Interviewer: What is the target?

Designer: It is a Big-1 domain-containing protein from Pseudomonadota, possibly one domain of a longer chain. The site consists largely of strands and neighbouring loops.

Interviewer: The target sequence is MSYVSPENSKILYGSKPQVLADGTHAAVIKIRLRDHWNRPVSGRQTEIIADVPTAQITQPGPTDNEGLALAYVRSTVPGPVNVTARVLPIGQVIA

The starting minibinder, 84 residues long, is DEPYKEREVNAKPKGALSPEEREEVKRIVKAAKKKMEKLSEKERKALEKEVDKKFAKMEEEALKNGNGPMTLTFQIPHAAPSSQ

How do they meet?

Designer: The binder's first strand pairs with the target around Y13, and its last runs along target V81 to A85. Its helices flank target H36 and W37. All structures and outcomes here are predicted, and no binding has been measured. Each step alters the parent, the best binder so far.

Interviewer: What about V to I at position 9, with D to I at 52?

Designer: That comes out far behind in the prediction, with no reliable pose. In the parent, loop residue V9 rests on target I11 and Y13, and D52, in the second helix, hydrogen-bonds to target H36 and W37. Isoleucine's side chain cannot make those bonds, though either replacement could be responsible.

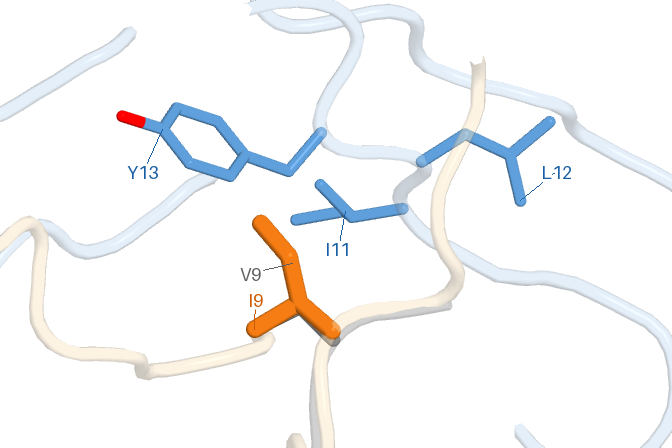
V to I at position 9 near target I11, L12 and Y13, with old side chains gray, new ones orange and target residues blue. Each close-up shows one of several predicted models, with close polar atoms joined by dashes; only those that persist from model to model count as bonds in the text.

Interviewer: And E to K at position 48, with V to P at 51?

Designer: The prediction puts this far behind, with no dependable placement. Both second-helix residues originally touch target W37, and E48 forms a salt bridge with target R39. Lysine may repel that arginine, while proline may disrupt the helix.

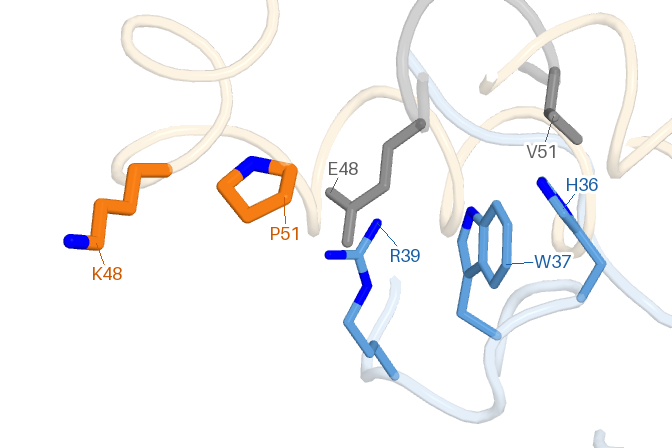
The replacements at 48 and 51, laid onto the parent's pose, with target H36, W37 and R39.

Interviewer: How do A to L at position 11 and A to V at 79 fare?

Designer: They come out behind. Both sit in loops. L11 still touches target I11, while V79 keeps its backbone bonds to target V19 and A21 and additionally reaches L20. The contacts don't explain the setback.

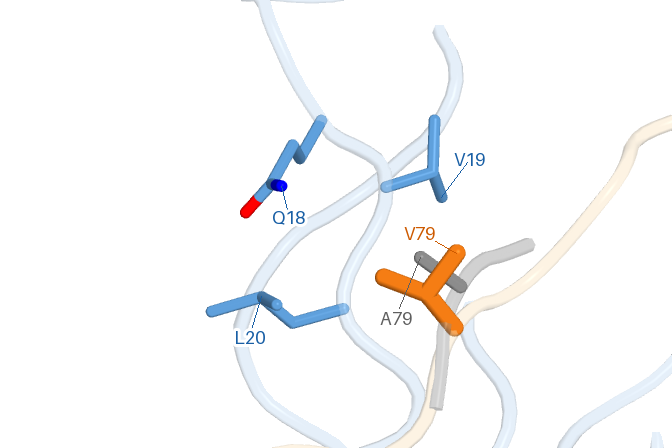
A to V at position 79, beside target Q18, V19 and L20.

Interviewer: What follows from F to Y at position 55 and A to Q at 80?

Designer: This pair lands behind in the prediction. Residue 55, in the second helix, shifts from target H36 to Y3, perhaps to accommodate its new hydroxyl. Loop residue 80 stays against target P78.

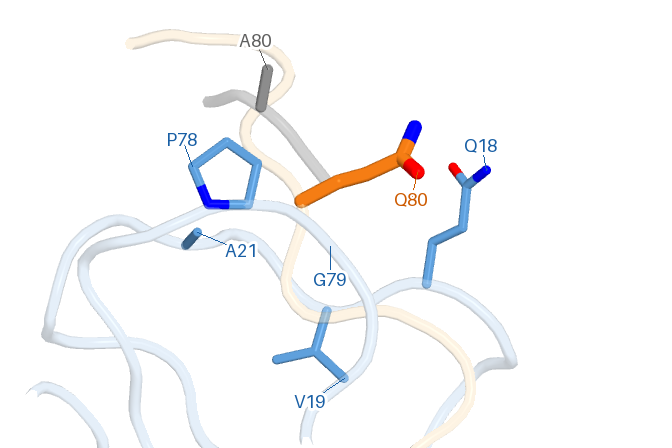
A to Q at position 80, near target Q18, A21 and P78.

Interviewer: Take H to F at position 78, with A to P at 80.

Designer: It comes out ahead and becomes the parent. In the tail loop, F78 keeps histidine's contacts, including target A21 and V81, and adds V19 and V73. A nonpolar ring plausibly suits these hydrophobic neighbours. P80 still touches target P78 and may stiffen the loop, so the credit cannot be divided.

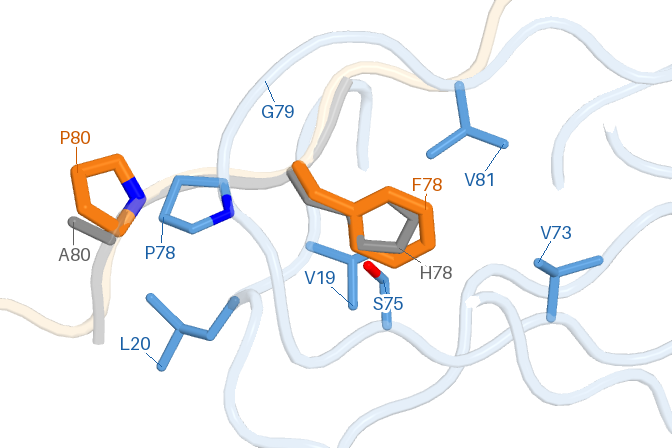
The replacements at 78 and 80, with target V19, V73, P78 and V81.

Interviewer: What about E to L at position 48 and A to G at 79?

Designer: In the prediction, they finish behind. L48 stays on target W37 but gives up the salt bridge to R39. G79 retains its backbone bonds, but loses contact with target Q18 and may loosen the loop.

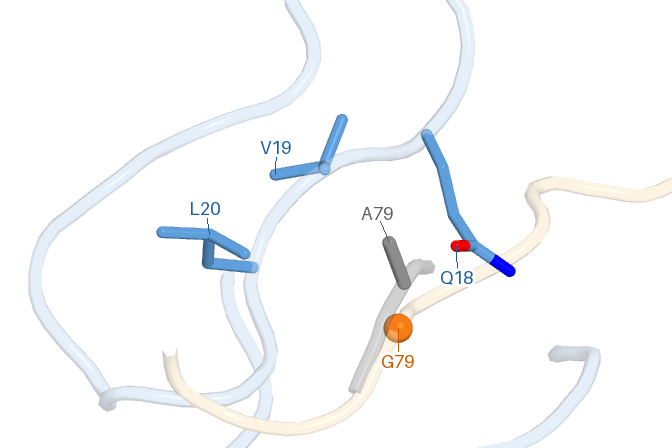
A to G at position 79, alongside target Q18, V19 and L20.

Interviewer: Suppose we have T to V at position 71 and F to K at 78.

Designer: That comes out far behind. V71, in the last strand, touches target T84 and R86 just as threonine does. K78 loses the hydrophobic cluster and the backbone bond to target G79, touching only P80. A charge poorly suited to that cluster is the likelier cause.

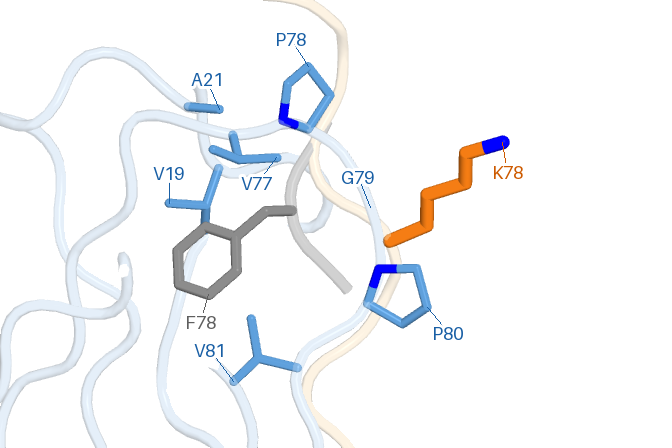
F to K at position 78, with target V19, A21, G79 and P80.

Interviewer: And D to T at position 52, with T to W at 71?

Designer: The variant falls behind. In this parent, D52 bonds to target H36 and W37 and forms a salt bridge with R39, whereas the uncharged threonine only grazes W37 and the target's first residues. W71 keeps target R86 but leaves T84. Either loss could matter.

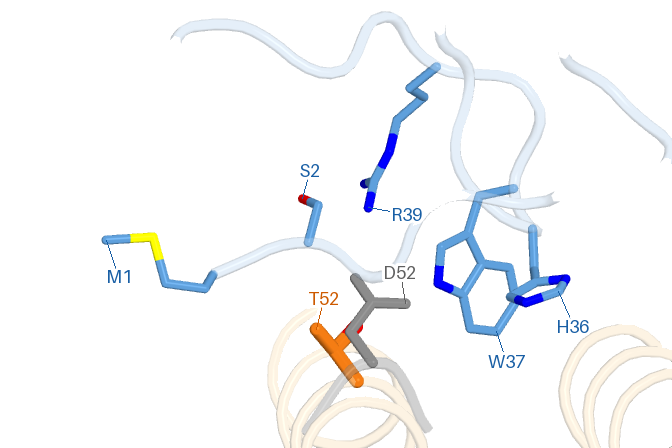
D to T at position 52, near target H36, W37 and R39.

Interviewer: How about R to K at position 22 and K to R at 26?

Designer: This swap within the first helix comes out behind in the prediction. R26 takes over the salt bridge to target E7, but K22 hardly reaches E7 and leaves target P6. Keeping the charges apparently does not preserve the fit.

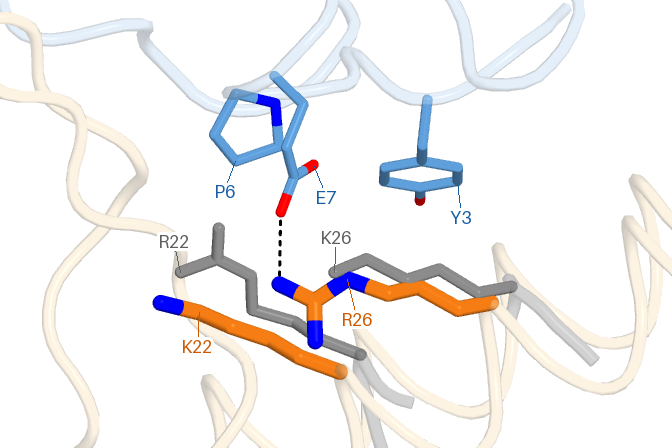
The replacements at 22 and 26, facing target Y3, P6 and E7.

Interviewer: What happens with M to L at position 70 and I to P at 76?

Designer: They end up far behind, without a trustworthy pose. The parent's loop residue M70 lies against target V4, S5, P6 and V87. I76, in the last strand, nestles among target Y13, A27, I29, V73 and V83, and pairs with V81's backbone. Proline lacks an amide hydrogen and could break that pairing, though leucine may contribute.

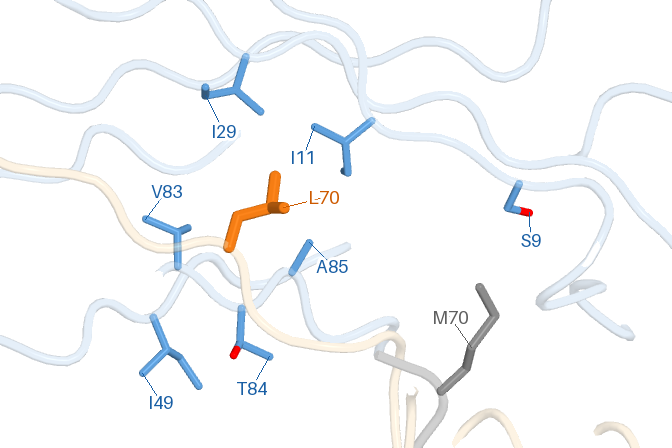
M to L at position 70, laid onto the parent's pose, with target S9, I11 and A85.

Interviewer: Consider F to V at position 55, with F to I at 78.

Designer: The prediction places this ahead, making it the parent. V55 maintains contact with target Y3 and H36. I78 keeps target V19 and A21, and trades V73 and R74 for P78. Branched hydrophobic side chains seem sufficient at both spots, though neither is tested alone.

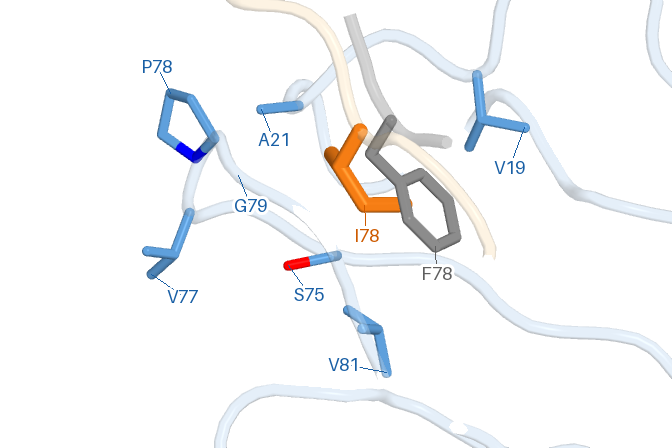
F to I at position 78, among target V19, A21, P78 and V81.

Interviewer: What about L to Y at position 72, with I to F at 78?

Designer: That comes out about level, so the parent stays. Y72, in the last strand, keeps target I11 and adds K10 and a hydrogen bond to S9's backbone. F78 regains target V73 and R74. Both may be tolerated, or their effects may cancel.

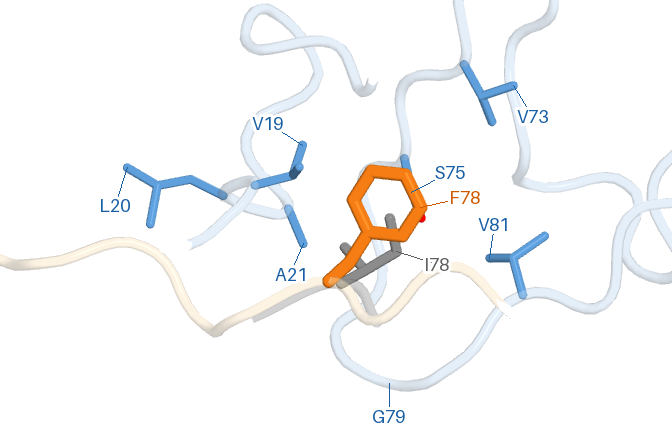
I to F at position 78, with target V19, A21 and V73.

Interviewer: And L to R at position 17, with D to E at 52?

Designer: This step trails far behind in the prediction. Loop residue L17 rests on target Y3, but arginine leaves it and merely brushes V4, P6 and H36. E52 keeps the hydrogen bond to target W37 and loses the one to H36, suggesting that length matters as well as charge.

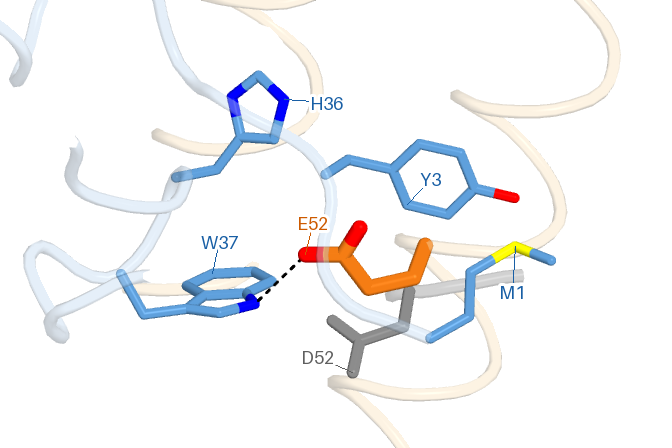
D to E at position 52, near target Y3, H36 and W37.

Interviewer: How do E to Q at position 48 and L to M at 72 do?

Designer: Together they come out ahead, and both carry forward. Q48 stays on target W37 and hydrogen-bonds to R39, so a full charge seems unnecessary. M72 keeps target I11 and the backbone bond to A85, while also reaching S9 and K10, perhaps through its flexibility. Either could supply the gain.

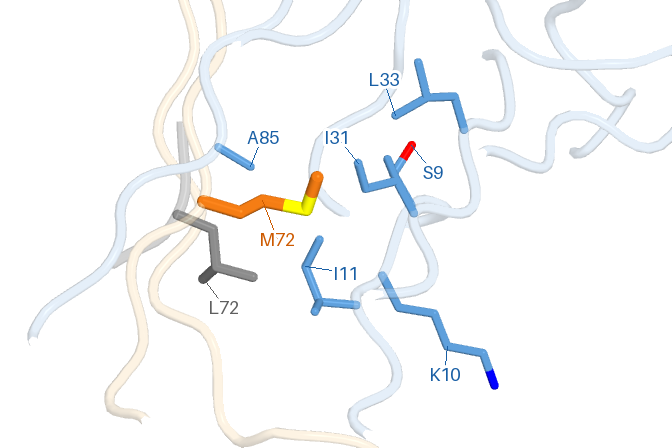
L to M at position 72, beside target S9, K10, I11 and A85.

Interviewer: What of E to N at position 2 and R to T at 7?

Designer: The prediction has them roughly even with the parent, which is retained. N2, in the opening loop, scarcely meets target P17 now. T7, in the first strand, stops packing against target Y13 but keeps the backbone bond, which may be what counts.

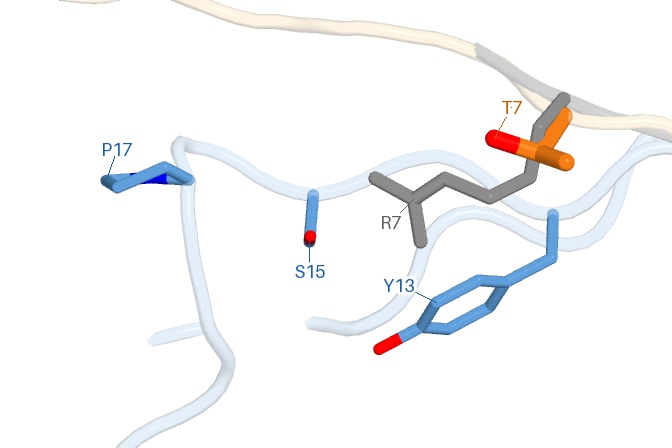
R to T at position 7, near target Y13, S15 and P17.

Interviewer: And E to D at position 8, with L to Y at 17?

Designer: They come out far behind. First-strand D8 keeps the salt bridge to target K10 but no longer packs against it, and Y17 still touches target Y3. Elsewhere, binder E59 leaves that Y3. These shifts don't clearly explain so large a drop.

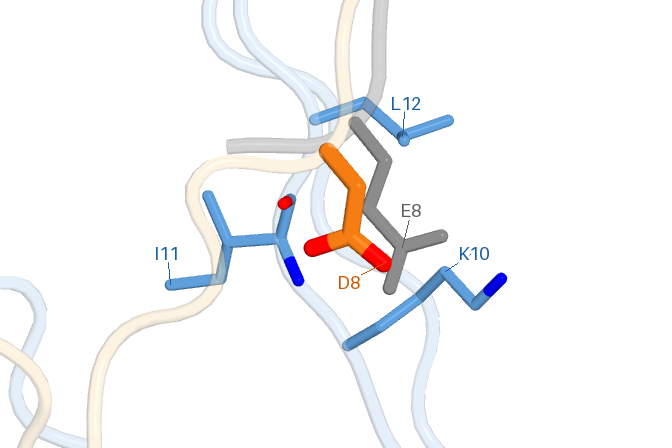
E to D at position 8, with target K10, I11 and L12.

Interviewer: Which design is best overall?

Designer: The one carrying Q48, V55, M72, I78 and P80. It comes out far ahead of the start, with a confidently predicted interface.

Its sequence is DEPYKEREVNAKPKGALSPEEREEVKRIVKAAKKKMEKLSEKERKALQKEVDKKVAKMEEEALKNGNGPMTMTFQIPIAPPSSQ

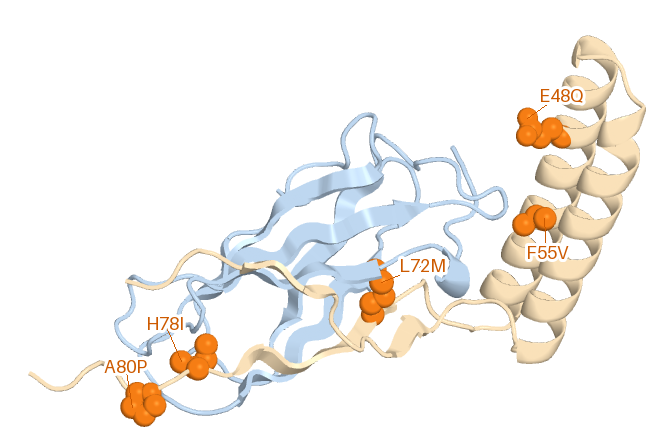
The final complex, with the target pale blue, the binder pale orange and side chains differing from the start as orange spheres.

Interviewer: So what does this target want from a binder?

Designer: The predictions favor backbone pairing through binder residues 5 to 9 and 70 to 79, with hydrophobic M70, M72, F74 and I76 lying against the target. Position 78 suits isoleucine or phenylalanine beside target V19 and A21, and the best design follows it with alanine and proline.

Around target W37 and R39, they favor nonpolar V51, aspartate at 52 and a hydrogen-bonding partner such as glutamine at 48. They also favor keeping L17 and V55 on target Y3, R22 by target E7, and E8 by target K10.

They discourage proline at 51 or 76, lysine at 48 or 78, and replacing L17, D52 or A79. Because every step changes a pair of residues, each individual preference remains an inference.